# Reading a Peroxiredoxin Surface, One Swap at a Time

A cysteine gives this site its character. It sits in the target's Pro-Gly-Cys-Thr-Thr stretch, and peroxiredoxins use such a cysteine to break down peroxides. The target is a thioredoxin-dependent peroxiredoxin from Acetobacteraceae, and the binder is a 68-residue helical minibinder. Every structure and every binding outcome here is computed; nothing has been measured.

Target sequence: MIDIGDKAPSFRLQASHGREVDSGKLSGRPYLLYFYPRADTPGCTTQACGIQESLPKFDELDLTVIGVSPDPVAKIDKFAEKFGLQFPLASDPDHALADQYGTWVEKTMYGKMSFGMERSSFLVDGQGIVRGVWRKVKPDAHAALVAEAAAAL

Starting binder: GIEAELRRIKRKYGDDADKQLQAFVRYMKKNGMEVTMDSVGKELEKFPEYQYLFDIAPEYDEEDLKQQ

The cysteine is the target's Cys44. Around it lie a loop with Arg38 and Thr41, strands with Lys107, Met109 and Lys112, and the positively charged Arg119 and Lys138. The binder covers this surface with helices 2 to 5 and nearby loops. Each round tests swaps on the working design, the best so far.

## Lysine in place of Asp61, tyrosine in place of Asp64

**Problem:** If both swaps were made, would binding to the target suffer?

**Solution:** Yes, predicted binding would suffer badly, and the working design stays. In the binder, loop residue Asp61 pairs with the target's Arg119, and helix 5's Asp64 reaches Thr41, Arg119 and the backbone of Gly43 and Cys44. The variant has no dependable predicted pose. Probably the lost negative charge matters, though the two swaps can't be separated.

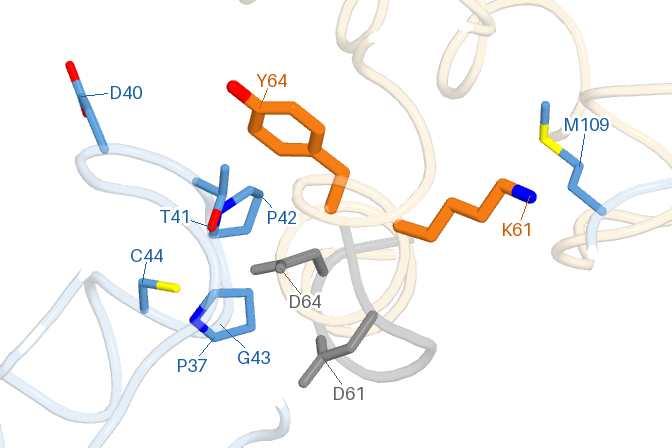
Lysine in place of Asp61 and tyrosine in place of Asp64, laid onto the earlier pose, near the target's Thr41, Gly43 and Cys44; old side chains are gray, new ones orange and target residues blue. The close-ups each come from a single predicted structure, whose polar contacts are dashed; the description keeps to bonds found in a majority of the models.

## Histidine in place of Gln22, glutamine in place of Phe54

**Problem:** Weaker or stronger: the binder with both swaps?

**Solution:** Much weaker, by prediction, so neither swap is kept. Helix 2's Gln22 hydrogen-bonds to the backbone of the target's Asp40, while helix 4's Phe54 lies against Met109 and Lys112. With both changed, the modelled placement falls apart. Glutamine is polar and lacks an aromatic ring, which may suit Met109 poorly, but histidine could share the blame.

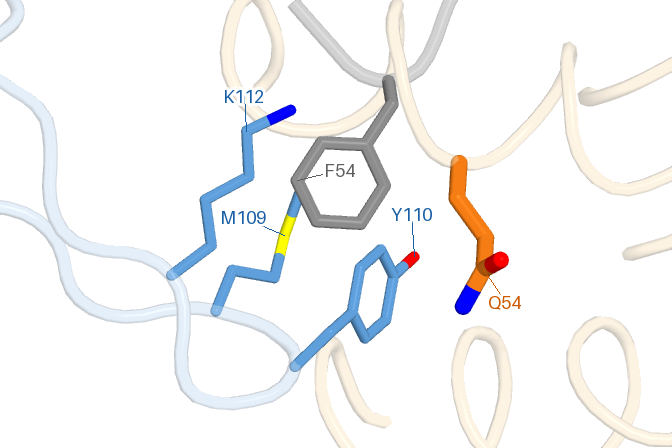
Glutamine in place of Phe54, with the target's Met109, Tyr110 and Lys112.

## Lysine in place of Glu59, asparagine in place of Asp61

**Problem:** Up, down, or flat: how does this double variant affect binding?

**Solution:** Down, and steeply, in the prediction; the working design is unchanged. Glu59, on helix 4, pairs with the target's Arg38, and Asp61 pairs with Arg119. No reliable pose survives. Lysine would likely repel Arg38, and asparagine gives up a charge; the round doesn't show which costs more.

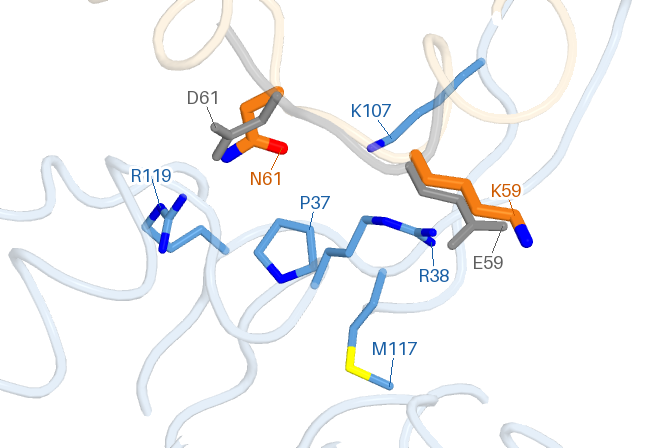
Lysine in place of Glu59 and asparagine in place of Asp61, near the target's Arg38, Lys107 and Arg119.

## Valine in place of Ile56

**Problem:** Does this swap improve binding, or is it a liability?

**Solution:** It's a serious liability, as modelled, and isn't carried forward. Ile56, on helix 4, makes only marginal contact with the target's Arg38, yet the variant loses its trustworthy pose. Valine is slightly smaller and just as nonpolar. The contacts don't explain so large a drop.

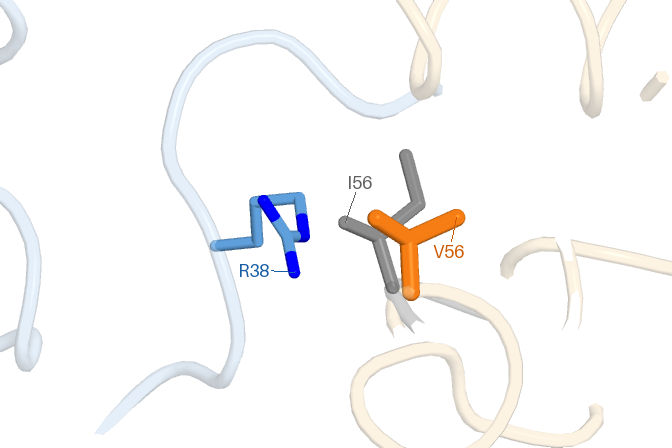
Valine in place of Ile56, with the target's Arg38.

## Valine in place of Ile56, lysine in place of Glu59

**Problem:** Should we expect this pair to leave binding to the target intact, or change it?

**Solution:** Change it, much for the worse, according to the prediction; both swaps are dropped. Glu59 loses its salt bridge with the target's Arg38, and again no firm pose emerges. Lysine probably sets like charges against each other there, but valine fell just as clearly alone, so lysine's share stays unknown.

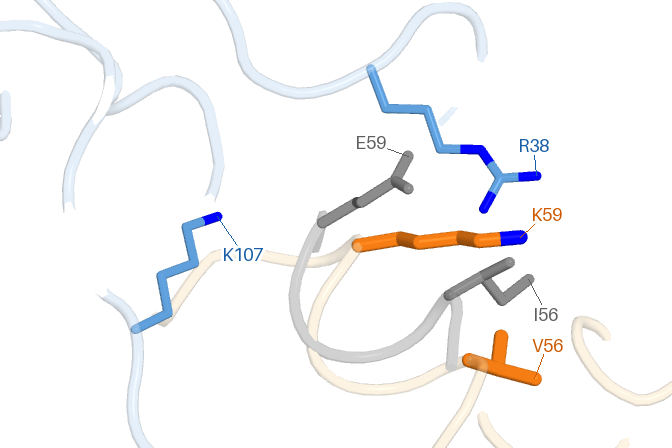
Valine in place of Ile56 and lysine in place of Glu59, with the target's Arg38 and Lys107.

## Valine in place of Met37, serine in place of Glu45

**Problem:** If these helix 3 swaps were made, would binding to the target suffer?

**Solution:** No, predicted binding would actually improve, and both swaps join the working design. Val37 still touches the target's Met109, as Met37 did, and Ser45 still touches Tyr110, as Glu45 did. Ile56 now rests against Arg38, although Lys19 comes near the target's Lys82, a like charge. The smaller side chains may simply fit well; their separate effects are unknown.

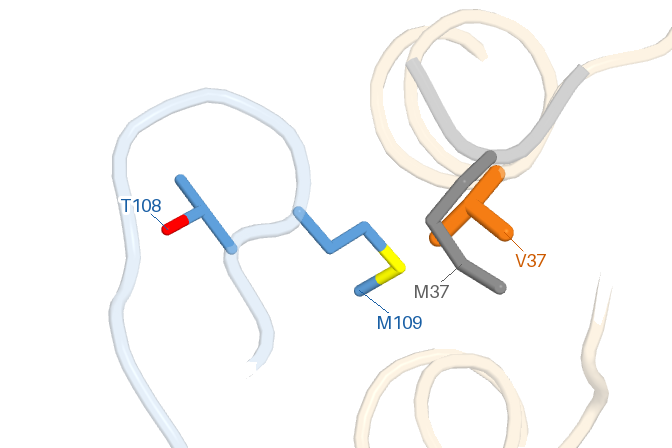
Valine in place of Met37, with the target's Thr108 and Met109.

## Serine in place of Pro58

**Problem:** Weaker or stronger: the binder with this swap?

**Solution:** Stronger, by prediction, so serine is carried forward. On helix 4, residue 58 keeps its backbone hydrogen bond to the target's Lys107 but loses contact with Met109. Glu59 and Tyr60 add backbone bonds to Lys107, and Gln67 meets Pro42. Asp18's salt bridge with Lys75 and Asp61's contact with Pro37 disappear. The new hydrogen bonds plausibly outweigh those losses.

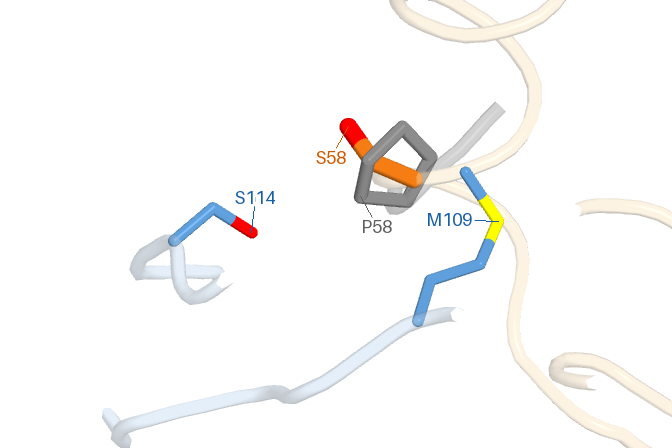
Serine in place of Pro58, with the target's Met109 and Ser114.

## Glutamate in place of Asp64

**Problem:** Up, down, or flat: how does the glutamate variant affect binding?

**Solution:** Down, by a wide margin, in the prediction; aspartate stays. Asp64 bonds to the target's Thr41 and the backbone of Gly43 and Cys44, and pairs with Arg119. The glutamate version finds no settled pose. Since the charge is unchanged, the longer side chain is the likely problem.

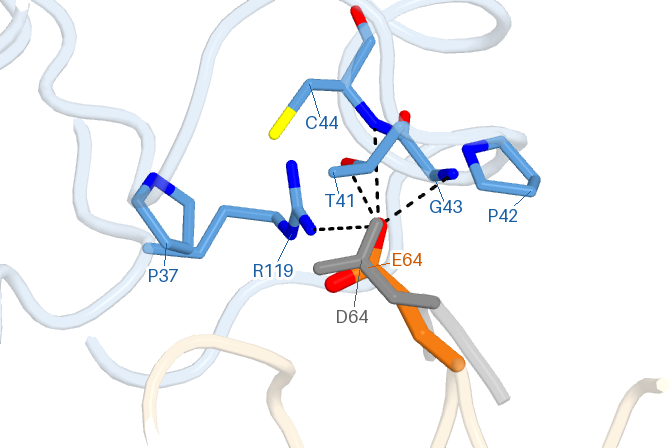
Glutamate in place of Asp64, near the target's Thr41, Cys44 and Arg119.

## Asparagine in place of Asp61, serine in place of Asp64

**Problem:** Do these swaps improve binding, or are they a liability?

**Solution:** They're a heavy liability, the model predicts, and the working design stands. Both aspartates form salt bridges with the target's Arg119, and neither replacement carries a charge. The pose is no longer dependable. Losing both negative charges near that arginine is a reasonable suspect, without showing how much each swap contributes.

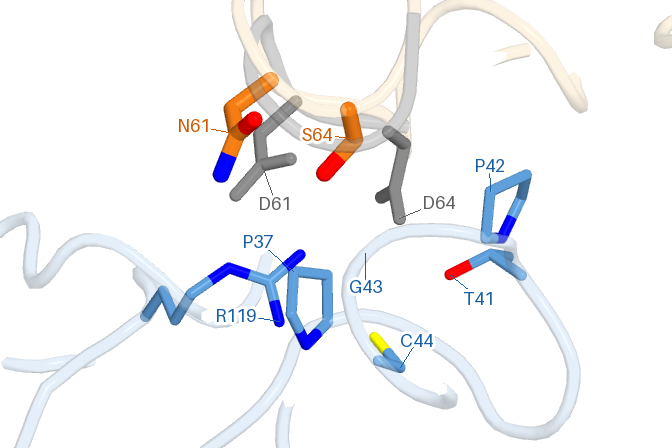
Asparagine in place of Asp61 and serine in place of Asp64, laid onto the earlier pose, near the target's Thr41, Cys44 and Arg119.

## Phenylalanine in place of Asp38 and of Tyr60

**Problem:** Should we expect two phenylalanines to leave binding to the target intact, or change it?

**Solution:** Change it, greatly for the worse, by prediction; neither is adopted. Helix 3's Asp38 hydrogen-bonds to the backbone of the target's Tyr110. Tyr60, in a loop, lies against Arg38 and Thr41, and its backbone bonds to Lys107. The predicted pose dissolves. Nonpolar phenylalanine can't replace Asp38's hydrogen bond, a likely cost, but position 60 may contribute too.

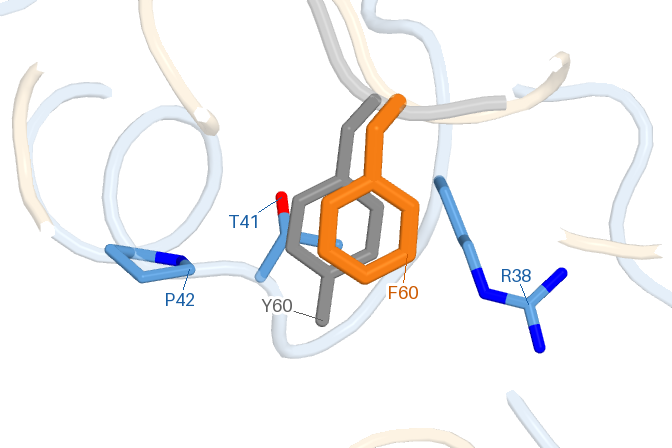
Phenylalanine in place of Tyr60, with the target's Arg38, Thr41 and Pro42.

## Isoleucine in place of Lys42

**Problem:** If this swap were made, would binding to the target suffer?

**Solution:** Yes, predicted binding would suffer, though this is a plain drop rather than a collapse. Lys42 stays in the working design. On helix 3, isoleucine still rests against the target's Tyr110, and Asp61 regains contact with Pro37. What goes missing is lysine's positive charge, which may be useful beside that aromatic ring.

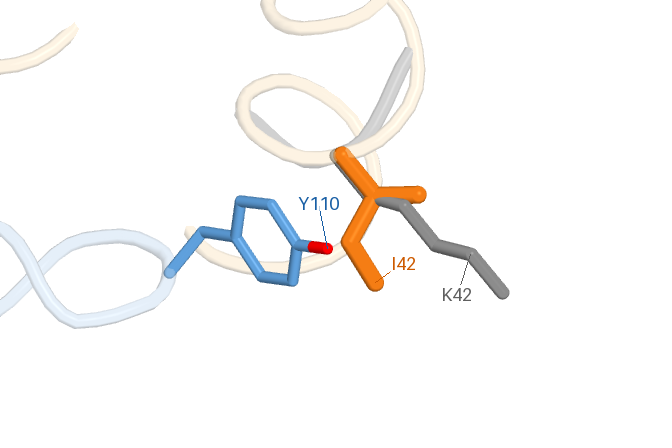
Isoleucine in place of Lys42, with the target's Tyr110.

## Glutamine in place of Asp18, phenylalanine in place of Gln68

**Problem:** Weaker or stronger: the binder with both swaps?

**Solution:** Much weaker, in the prediction, so both are set aside. Helix 2's Asp18 trades its salt bridge with the target's Arg38 for hydrogen bonds to Arg38 and the backbone of Asp40. Phe68, in the end loop, still touches Pro42. Elsewhere, Gln22 leaves Pro42, Ile56 leaves Arg38, and Asp64 loses its bond to Cys44's backbone. Losing Asp18's charge may hurt, but the effects remain entangled.

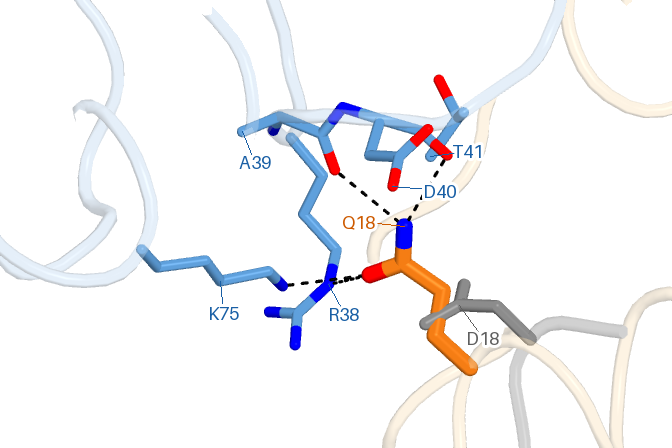
Glutamine in place of Asp18, near the target's Arg38, Asp40 and Lys75.

## Arginine in place of Lys42, asparagine in place of Tyr52

**Problem:** Up, down, or flat: how does this double variant affect binding?

**Solution:** Up, by prediction, and both swaps enter the working design. Arg42 keeps a positive charge against the target's Tyr110, which probably suits that ring. Residue 52, on helix 4, has no steady target contact before or after. Gln67 gains contact with Gly43 and Thr46. Asparagine's contribution, if any, can't be singled out.

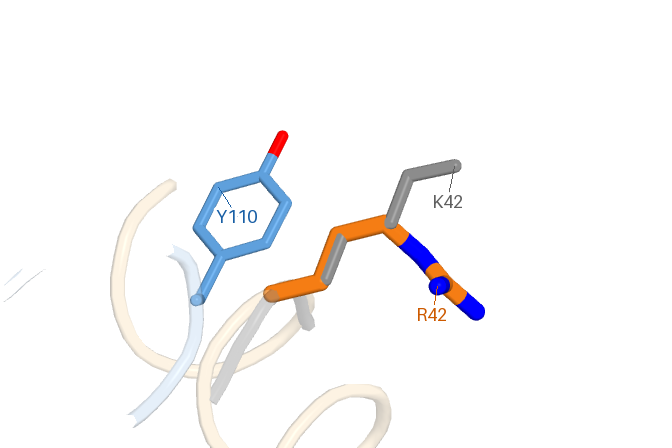
Arginine in place of Lys42, with the target's Tyr110.

## Glutamate in place of Tyr60

**Problem:** Does this swap improve binding, or is it a liability?

**Solution:** It's a large liability, as computed; tyrosine stays. Tyr60 covers the target's Arg38 and Thr41, and its backbone bonds to Lys107. With glutamate, no stable placement is predicted. A negative charge near Arg38 might sound attractive, but it apparently doesn't make up for the lost aromatic ring.

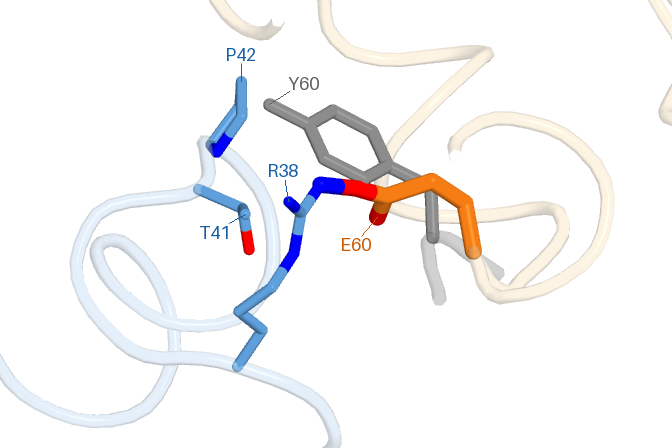
Glutamate in place of Tyr60, with the target's Arg38, Thr41 and Pro42.

## Phenylalanine in place of Asp64

**Problem:** Should we expect this swap to leave binding to the target intact, or change it?

**Solution:** Change it, sharply for the worse, the prediction says, and the working design holds. Asp64's bonds to the target's Thr41, Gly43 and Cys44 and its pairing with Arg119 have no replacement in a dependable pose. Phenylalanine is bulky, uncharged and nonpolar, likely a poor match for this polar spot.

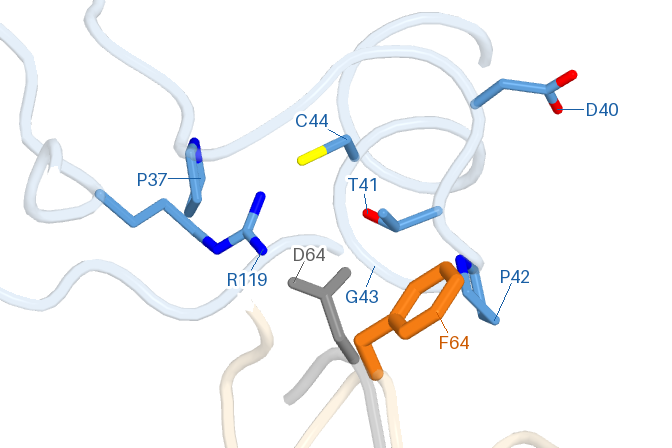
Phenylalanine in place of Asp64, laid onto the earlier pose, near the target's Thr41, Cys44 and Arg119.

## Alanine in place of Gly41

**Problem:** If this swap were made, would binding to the target suffer?

**Solution:** Yes, predicted binding would suffer severely, so glycine remains. Gly41, on helix 3, only grazes the target's Met109 and Tyr110. Alanine presses on Met109, while Ala57 loses that residue, Glu59 its backbone bond to Lys107, and Gln67 its contact with Thr46. Even one small added side chain seems to crowd this spot.

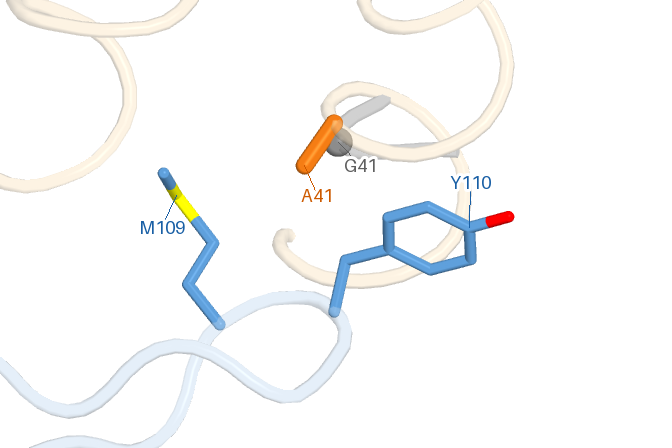
Alanine in place of Gly41, with the target's Met109 and Tyr110.

## Threonine in place of Asp64

**Problem:** Weaker or stronger: the binder with threonine here?

**Solution:** Far weaker, by prediction; Asp64 is retained. Its links to the target's Thr41, Gly43, Cys44 and Arg119 are no longer supported by a convincing pose. Threonine is polar but uncharged, so it can't form the salt bridge with Arg119, which probably contributes to the fall.

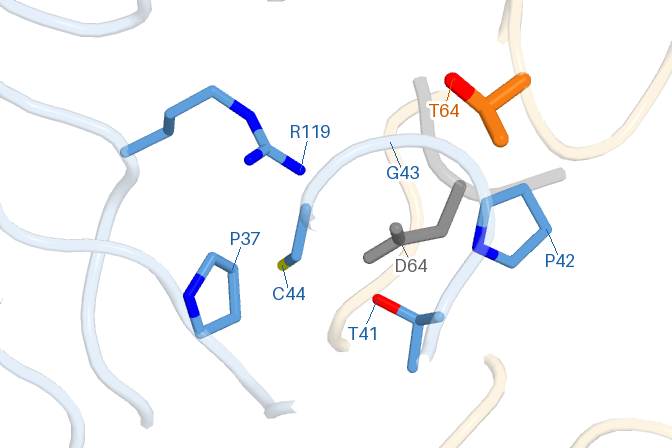
Threonine in place of Asp64, near the target's Thr41, Cys44 and Arg119.

## Valine in place of Ile56, leucine in place of Ala57

**Problem:** Up, down, or flat: how does this pair affect binding?

**Solution:** Flat, in the prediction, so the working design is kept as it is. Val56 has a looser hold on the target's Arg38, while Leu57 still meets Met109. Glu59 loses its backbone bond to Lys107 and nears Asp71, a like charge. Leucine's extra nonpolar bulk may offset some loss, but the pair can't reveal each part, or why valine is tolerated here.

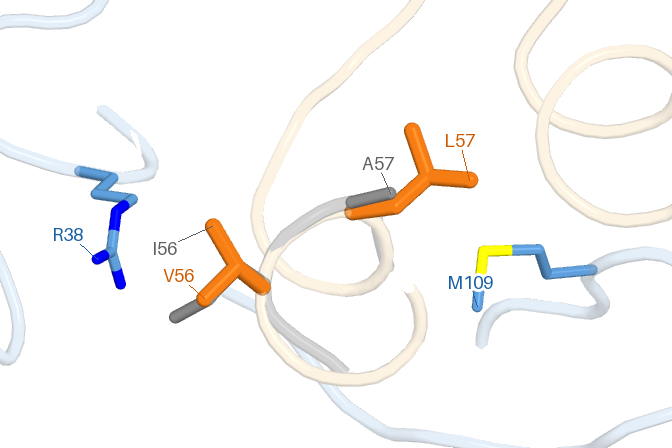
Valine in place of Ile56 and leucine in place of Ala57, with the target's Arg38 and Met109.

## Leucine in place of Met33, alanine in place of Gly41

**Problem:** Do these swaps improve binding, or are they a liability?

**Solution:** They're a major liability, by prediction, and neither is carried forward. Loop residue 33 has no steady target contact either way. Ala41 again presses on the target's Met109, with the same losses at Ala57, Glu59 and Gln67 as when it was tried alone. Crowding at position 41 remains the likelier reason.

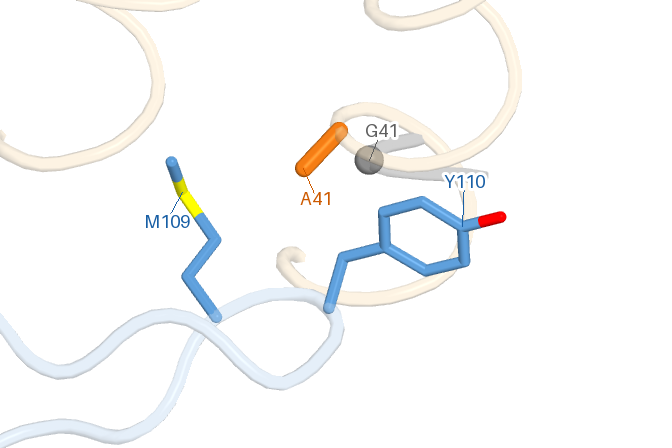
Alanine in place of Gly41, with the target's Met109 and Tyr110.

## The final design

The best design carries valine at 37, arginine at 42, serine at 45, asparagine at 52 and serine at 58. It is predicted to bind far better than the starting binder.

Final binder: GIEAELRRIKRKYGDDADKQLQAFVRYMKKNGMEVTVDSVGRELSKFPEYQNLFDIASEYDEEDLKQQ

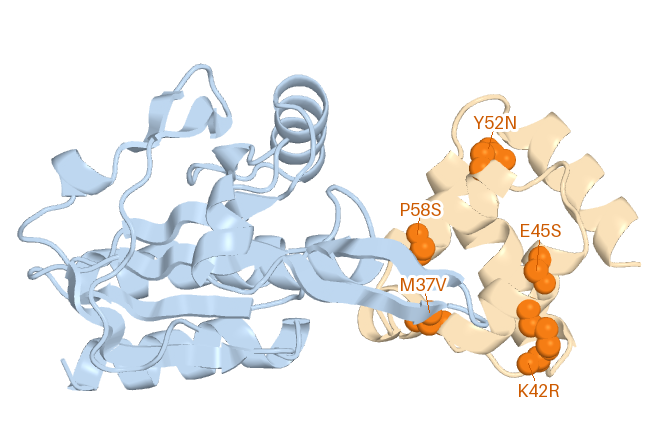
The whole final complex, with the target pale blue, the binder pale orange and the side chains that differ from the start shown as orange spheres.

## What this target wants from a binder

The predictions favor aspartate at binder position 64 above all. It serves the target's Thr41, Arg119 and the backbone around Cys44, and glutamate, phenylalanine and threonine each fail there alone. Both the charge and the short reach seem to matter.

Position 60 favors tyrosine over glutamate against Arg38 and Thr41; phenylalanine was tried only alongside another swap. Position 41 favors glycine, since even alanine is costly. Position 42 favors a positive charge beside Tyr110: isoleucine is worse, and arginine does well, though in company with asparagine at 52.

Acids at 18, 59 and 61 face Arg38 and Arg119, and keeping them looks prudent, as does keeping Asp38 and Phe54. That advice is softer, because their replacements were never tested alone. Small side chains at 37 and 45 are favored as a pair, and serine at 58 on its own. Position 56 stays unsettled: valine fails in the starting binder but is tolerated later beside leucine at 57.

Above all, avoid removing negative charge near the target's arginines, or adding bulk where helix 3 runs close to Met109.